# Reading the interface of a minibinder

The target is a VOC domain-containing protein from unclassified Chloroflexota.

Target sequence: MVSGTVGPRDAARRGGGCVGVRRVRPRYRAHRSGQADPPRRRDRERRGRGHAACGGPARVDRRRIAMKITKTYFMVMAADVARGANFYRKAFGLTTKYESPFWTELSADGATIALHHGGGDEARDTGLGFYVDDLEAACDAVKAAGGKIAKEPEDRTGEGIRLATAVDSEGNRFSLAQPVGQASSR

Starting binder: MAQEIVRISDDWLEENGYQVVKIIVAIGKDFIKKQPKYKVDKVVITRETDENGNKWLVIRYLLKEK

The two are predicted to dock like this:
Amino acid sequence: MVSGTVGPRDAARRGGGCVGVRRVRPRYRAHRSGQADPPRRRDRERRGRGHAACGGPARVDRRRIAMKITKTYFMVMAADVARGANFYRKAFGLTTKYESPFWTELSADGATIALHHGGGDEARDTGLGFYVDDLEAACDAVKAAGGKIAKEPEDRTGEGIRLATAVDSEGNRFSLAQPVGQASSR
Amino acid sequence: MAQEIVRISDDWLEENGYQVVKIIVAIGKDFIKKQPKYKVDKVVITRETDENGNKWLVIRYLLKEK
């Protein structure tokens, strides 16, 4: 059998491939501009970029950033990585890219959700969130996958969303949000 | 049969480079070494294709009791 001879980095301890991902640029770029002209972001991004469309060809920013981000991911802790990964697969249909007992990477529409072995049984805040097109269906999917709903759907009309708080099988709290005016589609 | 499994998609390997596989194997050995019941007896690495045609590198750590 082939030996596992590979390069020098200990990437798997933190997430076996969270570094050096050159080809995430298309997803990276698509996510930033995937909605093309997000209304609120255009107002804040009107830094004299536009001439035809106020933002496009007028981007003559001469600053250079010393590096490029090649991949963005969210990491959550999981006492049982397989169980945690199964929760996200069952609840949201995420695609597995790397699976192990110490680190698993799932793909969510061009973003990476990583699970790192560790953490206790205590519930914890993570900052992870998903926008969904049907908040009640998402909450049902969370429960069916072995999670819980810590805060049921609530209108946040002043923020333009409906919001719930979920807990995954590993105790990680995360947000589910539905933009106002977006209804479930079937 | 006691084993631990790492599965890595070809997409992931293409993005991160095949050279990291050796490091992943070593990390898996260290992870298992820290567990109370088992130690690594043998490591088997294969290339597998699932029923949808997706290709995977599969690292199997065959285990025996400490």
């Amino acid at each position: 059998m082939v030996s596992g001879t590979v390069g020098p980095r200990d990437a798997a301890r933190r997430g076996g491939g969270c570094v050096g991902v050159r080809r995430v640029r298309p997803r990276y770029r698509a996510h930033r501009s995937g909605q093309a002209d997000p209304p609120r972001r255009r107002d804040r991004e009107r830094r004299g970029r536009g001439h035809a469309a106020c933002g496009g060809p007028a981007r003559v920013d001469r600053r250079r950033i010393a590096m490029k981000i090649t991949k963005t991911y969210f990491m959550v802790m999981a006492a049982d990585v397989a169980r945690g990964a199964n929760f996200y697969r069952k609840a949201f249909g995420l695609t597995t890219k790397y699976e192990s007992p110490f680190w698993t990477e799932l793909s969510a529409d061009g973003a990476t959700i990583a699970l790192h072995h560790g953490g206790g049984d205590e519930a914890r805040d993570t900052g992870l969130g998903f926008y969904v097109d049907d908040l009640e269906a998402a909450c049902d999917a969370v429960k069916a996958a072995g999670g819980k709903i810590a805060k049921e759907p609530e209108d946040r009309t002043g923020e333009g969303i409906r919001l719930a708080t979920a807990v995954d099988s590993e105790g990680n709290r995360f947000s589910l949000a539905q933009p106002v005016g977006q209804a479930s589609s079937r | 049969m006691a084993q631990e499994i790492v599965r890595i998609s070809d997409d992931w390997l293409e993005e991160n480079g095949y050279q990291v596989v050796k490091i992943i194997v070593a990390i898996g050995k260290d992870f298992i070494k820290k567990q109370p019941k088992y130690k690594v007896d043998k490591v088997v690495i294969t290339r597998e294709t699932d029923e949808n045609g997706n290709k995977w590198l599969v690292i199997r750590y065959l285990l025996k009791e400490k």

Every structure and every change in binding described here comes from computation, not from experiment.

## 1. p.Lys22Arg + p.Ile23Lys

What do these neighbouring replacements in the binder's second helix do?

Prediction: The mutant comes out ahead and becomes the reference, the design that the next mutant is built on and compared with. Neither position holds a steady contact with the target before or after. The pose shifts, but the contacts do not explain the gain.

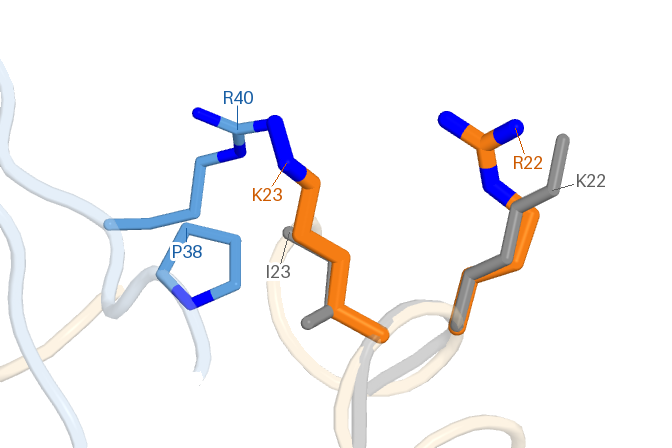
p.Lys22Arg + p.Ile23Lys, with old side chains gray, new ones orange, and target Pro38 and Arg40 blue. Here and below, any dashes link polar atoms that lie close in one sampled model; the description keeps to bonds found in a majority of the models.

## 2. p.Gly28Phe

What if a glycine in the second helix becomes an aromatic residue?

Prediction: The effect is negative, and the reference stays. Binder Gly28 only grazes target Phe102, whereas the new ring rests against Ser100 and Phe102. However, binder Val6 and Ile27 lose target Phe102, and binder Phe31 loses target Pro101. The added bulk probably pushes these neighbours out of place.

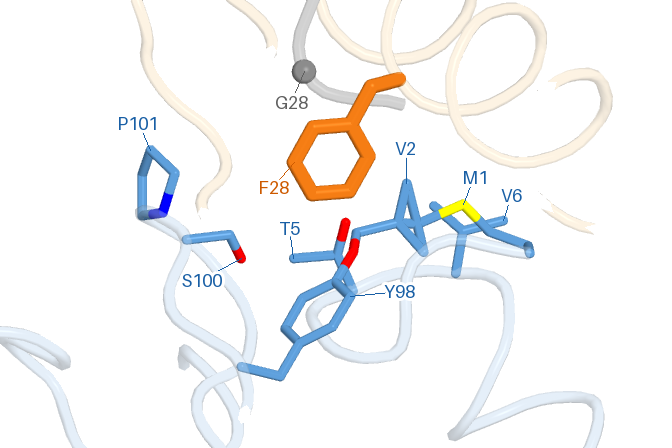
p.Gly28Phe, with target residues including Tyr98, Ser100 and Pro101.

## 3. p.Ile8Arg

How does the first strand respond to arginine in place of isoleucine?

Prediction: The loss is large, so Ile8 stays. This binder residue lies against target Tyr98, and a charged group plausibly suits that ring less well. The mutant cannot be placed reliably on the target, so its contacts are unknown.

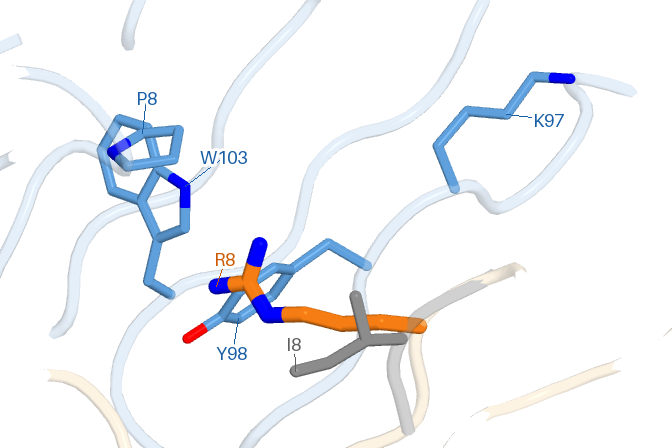
p.Ile8Arg laid onto the reference pose, with target Pro8, Lys97, Tyr98 and Trp103.

## 4. p.Glu4Met + p.Val6Ala

What follows when the first strand sheds a charge and shortens a side chain?

Prediction: The pair is beneficial and joins the reference. Binder Glu4 meets target Pro101, while Met4 covers both Pro101 and Phe102. Binder Val6 sits against target Tyr98, Ser100 and Phe102, but Ala6 only skims the surface. Methionine may suit this nonpolar patch better, though neither replacement is tested alone.

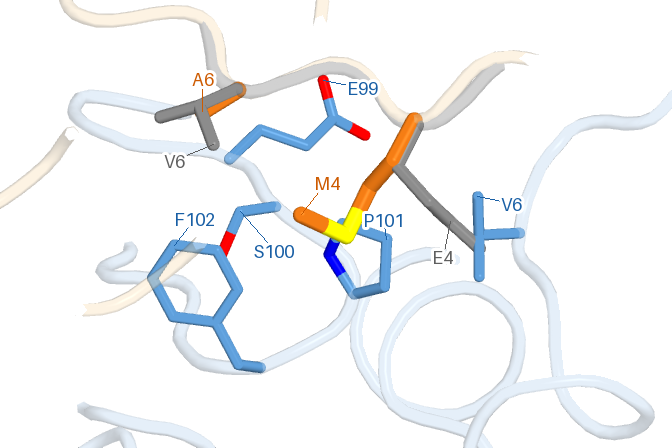
p.Glu4Met + p.Val6Ala, with target residues including Ser100, Pro101 and Phe102.

## 5. p.Ile24Met + p.Ile32Met

How do two methionines compare with two isoleucines in the second helix?

Prediction: The mutant falls far behind and is dropped. Binder Met24 still meets target Tyr98, and position 32 has no lasting contact either way. As the pose shifts, binder Ala6 settles against target Ser100, while binder Trp12 loses its packing against target Glu105. Either replacement could be responsible.

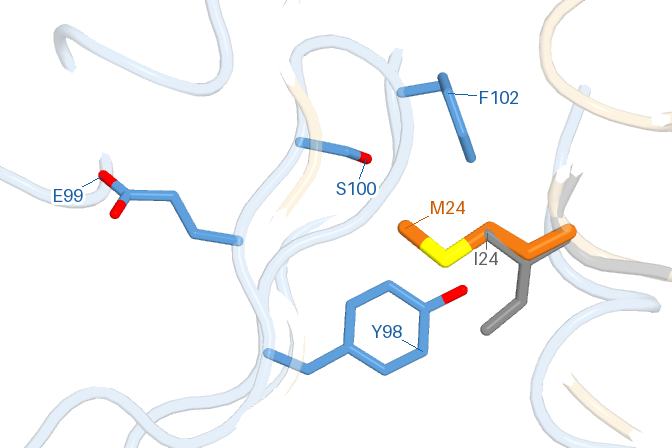
p.Ile24Met, with target Tyr98, Glu99, Ser100 and Phe102.

## 6. p.Asn16Asp + p.Ile24Leu

What about an acid in the first helix and a leucine in the second?

Prediction: Binding is expected to diminish greatly, so neither is kept. Binder Asn16 brushes target Lys71, a touch that Asp16 lacks despite its complementary charge. Binder Leu24 retains target Tyr98, but in a different pose. These contacts hardly account for so large a loss.

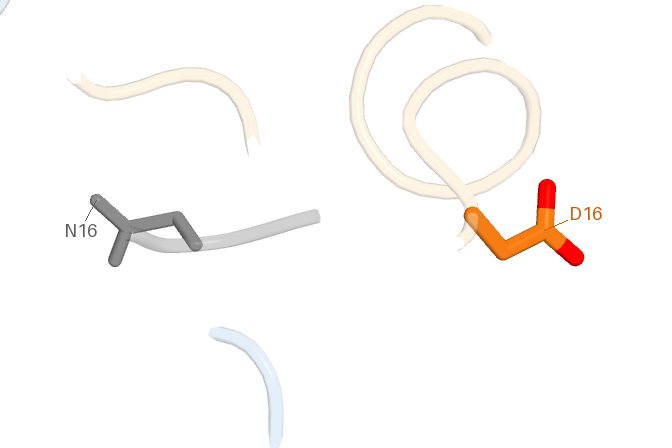
Close-up of p.Asn16Asp, with no target residue near enough to draw.

## 7. p.Trp12Arg + p.Leu63Asp

What happens when charges enter the first helix and the third strand?

Prediction: The pair is strongly deleterious, and the reference stands. Binder Trp12 lies against target Lys97, Tyr98 and Glu105, and hydrogen-bonds to Glu105. In a different pose, its arginine replacement keeps Lys97 and forms a salt bridge with Glu105, but lets go of Tyr98. Binder position 63 has no steady target partner, though a charge there might disturb the fold.

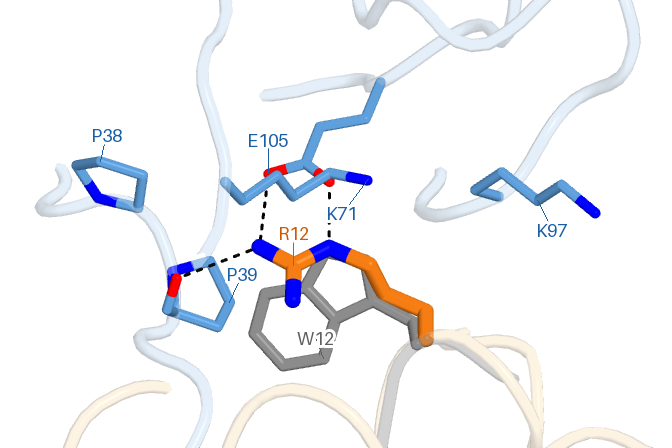
p.Trp12Arg, with target residues including Lys71, Lys97 and Glu105.

## 8. p.Ile24Met + p.Ile32Trp

How does methionine at binder position 24 fare alongside tryptophan at 32?

Prediction: The loss is large, and both are discarded. Binder Met24 keeps target Tyr98, binder Trp32 reaches target Val6, and binder Ala6 gains target Ser100. Meanwhile, binder Phe31 parts from target His117. New contacts need not add up to a better interface.

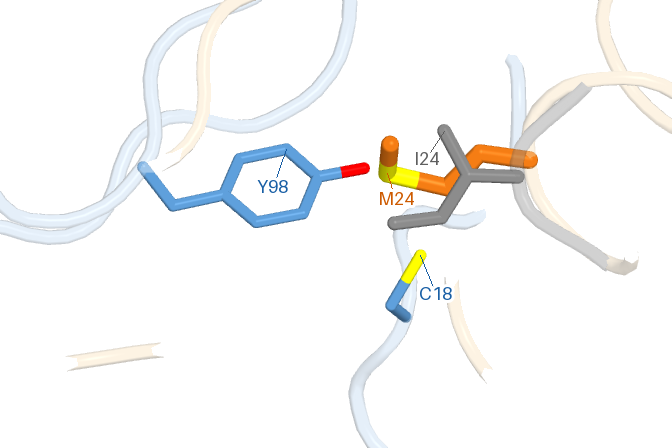
p.Ile24Met, with target Cys18 and Tyr98.

## 9. p.Lys23Arg

Does it matter which positive side chain occupies this site in the second helix?

Prediction: The replacement is neutral, so binder Lys23 remains. The pose differs, but the charge is preserved and neither side chain steadily engages the target.

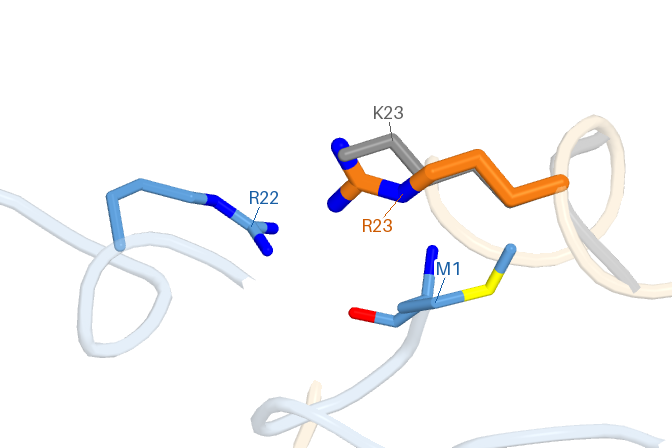
p.Lys23Arg, with target Met1 and Arg22.

## 10. p.Glu15Asp + p.Trp56Leu

What comes of smaller side chains in the first helix and the third strand?

Prediction: The mutant comes out about level and is not adopted. In a different pose, binder position 15 loses a faint touch on target Lys71, and binder position 56 no longer rests against target Thr96. Those contacts appear dispensable, unless the new pose compensates.

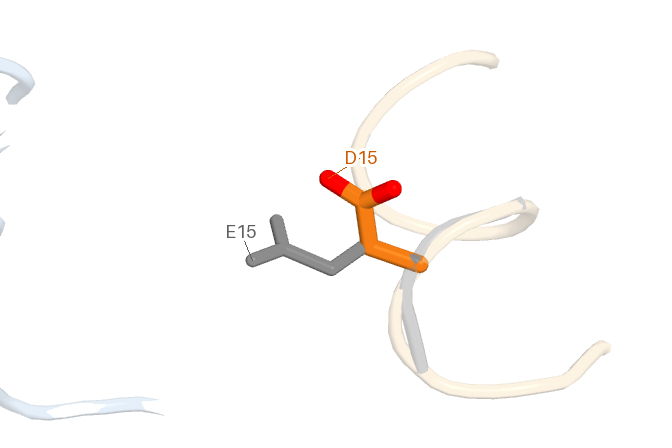
Close-up of p.Glu15Asp, with no target residue within drawing range.

## 11. p.Asn16Gln

What does one extra methylene do for this amide in the first helix?

Prediction: The effect is neutral, and binder Asn16 stays. Its glancing contact with target Lys71 gives way to an equally light one with target Thr5, suggesting a position at the interface's edge.

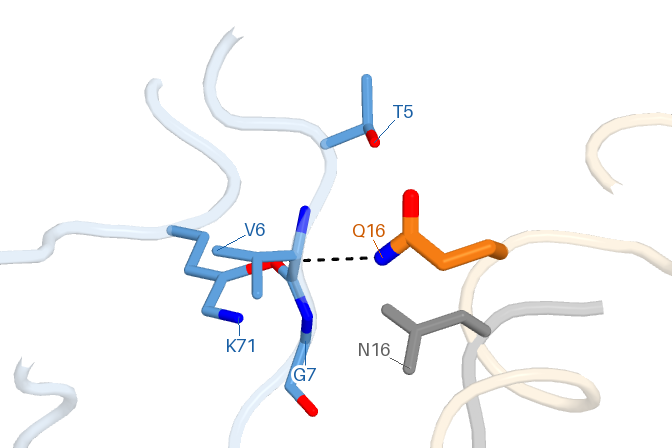
p.Asn16Gln, with target Thr5, Val6, Gly7 and Lys71.

## 12. p.Met4Phe + p.Gln35Arg

What if the first strand takes a ring and a loop takes a positive charge?

Prediction: The mutant comes out behind, leaving the reference unchanged. Binder Phe4 keeps target Pro101 but misses Phe102, and binder Arg35 gains only a slight touch on target His117. Flexible methionine may span the patch better than a rigid ring, but the two effects cannot be separated.

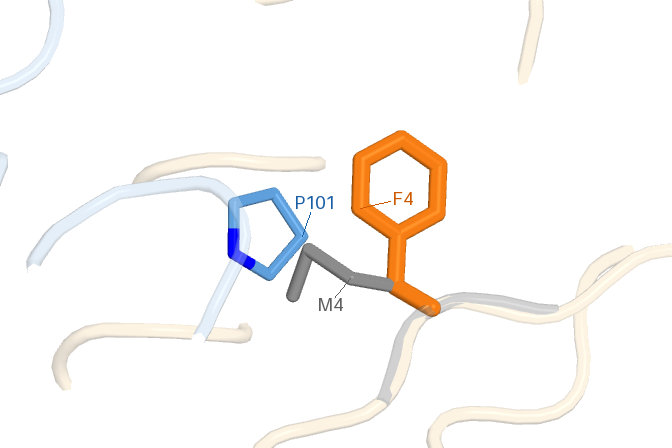
p.Met4Phe, with target Pro101.

## 13. p.Ile27Arg

How does the second helix respond to arginine in place of isoleucine?

Prediction: The replacement is expected to boost binding, and this mutant becomes the reference. Binder Ile27 contacts target Phe102, whereas Arg27, in a different pose, lies against both Phe102 and Trp103. Arginine's long chain and flat, charged tip suit aromatic rings, which may explain the gain.

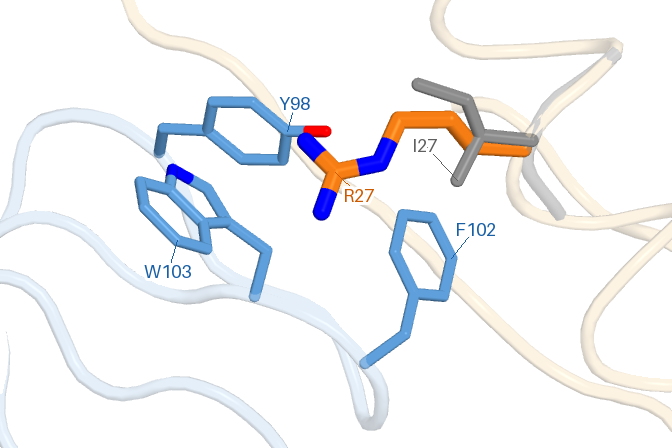
p.Ile27Arg, with target Tyr98, Phe102 and Trp103.

## 14. p.Ile5Met + p.Gly28Ile

What do methionine in the first strand and isoleucine in the second helix bring?

Prediction: The effect is strongly negative, and neither is kept. Binder position 5 skims the same target residues as before. Binder Ile28 presses against target Phe102, but binder Met4, Arg27 and Phe31 lose target Phe102, Trp103 and Pro101, respectively. The resemblance to mutant 2 suggests crowding at position 28, although Met5 may contribute.

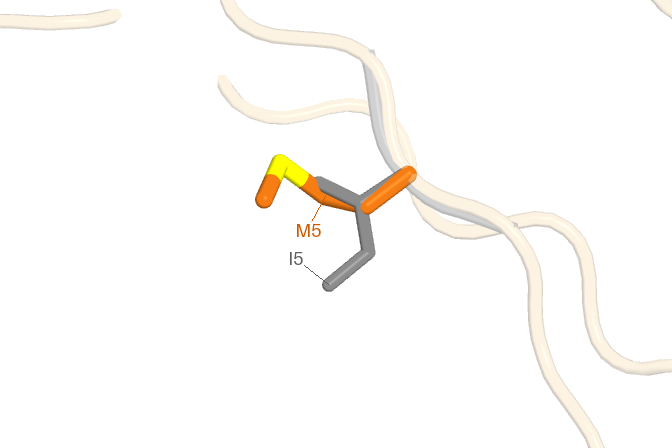
Close-up of p.Ile5Met, with no target residue close enough to show.

## 15. p.Trp12Gln

How does glutamine compare with tryptophan in the first helix?

Prediction: The loss is large, so binder Trp12 stays. Glutamine keeps target Lys97 but gives up Tyr98 and Glu105, including the hydrogen bond, and binder Phe31 slips off target Pro101. Like arginine in mutant 7, it apparently cannot match a broad ring that both packs and donates a hydrogen bond.

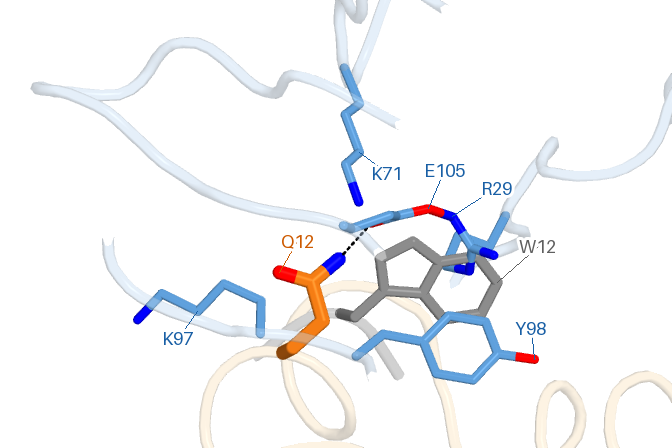
p.Trp12Gln, with target residues including Lys97, Tyr98 and Glu105.

## 16. p.Ile24Leu + p.Arg60Lys

What results from conservative replacements in the second helix and the third strand?

Prediction: The pair is deleterious and is set aside. Binder Leu24 keeps target Tyr98, binder position 60 loses light contact with target Pro8 and Arg9, and binder Phe31 loses target Pro101. Isoleucine's branching may matter at position 24, though each mutant that changes it also carries a second replacement.

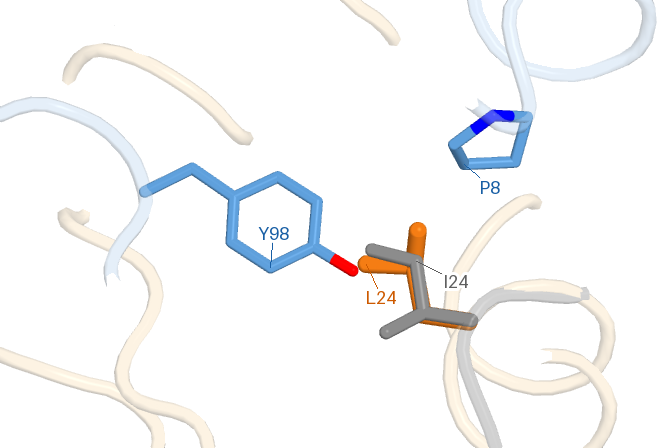
p.Ile24Leu, with target Pro8 and Tyr98.

## 17. p.Thr46Ile + p.Lys55Ile

What if polar residues in the second and third strands become isoleucines?

Prediction: The mutant comes out far behind, and the reference holds. Neither original residue steadily contacts the target, and the mutant has no trustworthy pose, so contacts leave this loss unexplained.

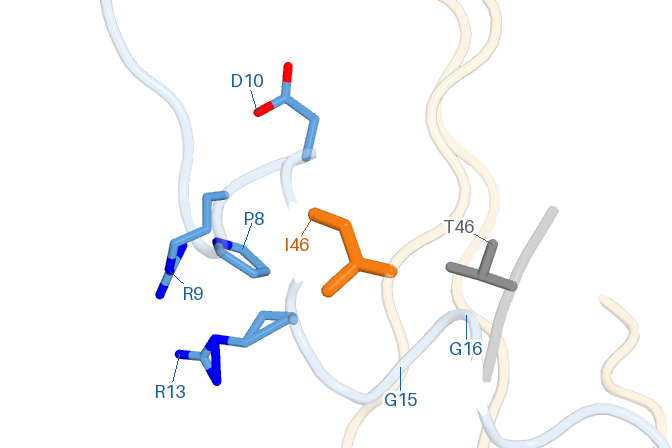
p.Thr46Ile laid onto the reference pose, with target residues including Pro8, Arg9 and Asp10.

## What this target wants from a binder

The best design is mutant 13, carrying p.Glu4Met + p.Val6Ala + p.Lys22Arg + p.Ile23Lys + p.Ile27Arg. It comes out far ahead of the start in the prediction, and its interface is modelled with confidence.

Final binder: MAQMIARISDDWLEENGYQVVRKIVARGKDFIKKQPKYKVDKVVITRETDENGNKWLVIRYLLKEK

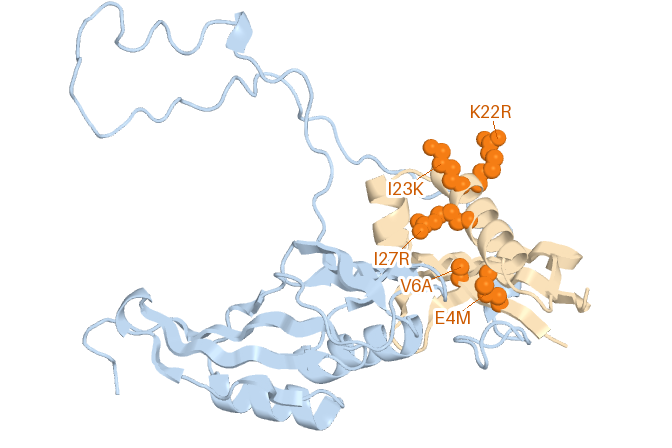
The final complex, with the target pale blue, the binder pale orange, and side chains that differ from the start as orange spheres.

The predictions favor a binder whose first strand pairs with a target strand. Binder Arg7 and Ser9 make backbone hydrogen bonds to target Glu99 and Lys97, respectively, and binder Arg7 and Asp11 add salt bridges to the same pair. Beside them, the favored design sets nonpolar Ile8 and Ile24 against target Tyr98, while its Trp12 spans target Lys97, Tyr98 and Glu105.

Around target Pro101, Phe102 and Trp103, the predictions favor a flexible nonpolar side chain at binder position 4, together with alanine at 6, and a long arginine at 27. Aromatic binder Phe31 covers this patch's proline and phenylalanine and reaches target His117. Binder Trp56, against target Thr96, seems more negotiable.

The predictions argue against bulk at binder position 28, arginine at 8, loss of the ring at 12 and, less certainly, leucine or methionine at 24.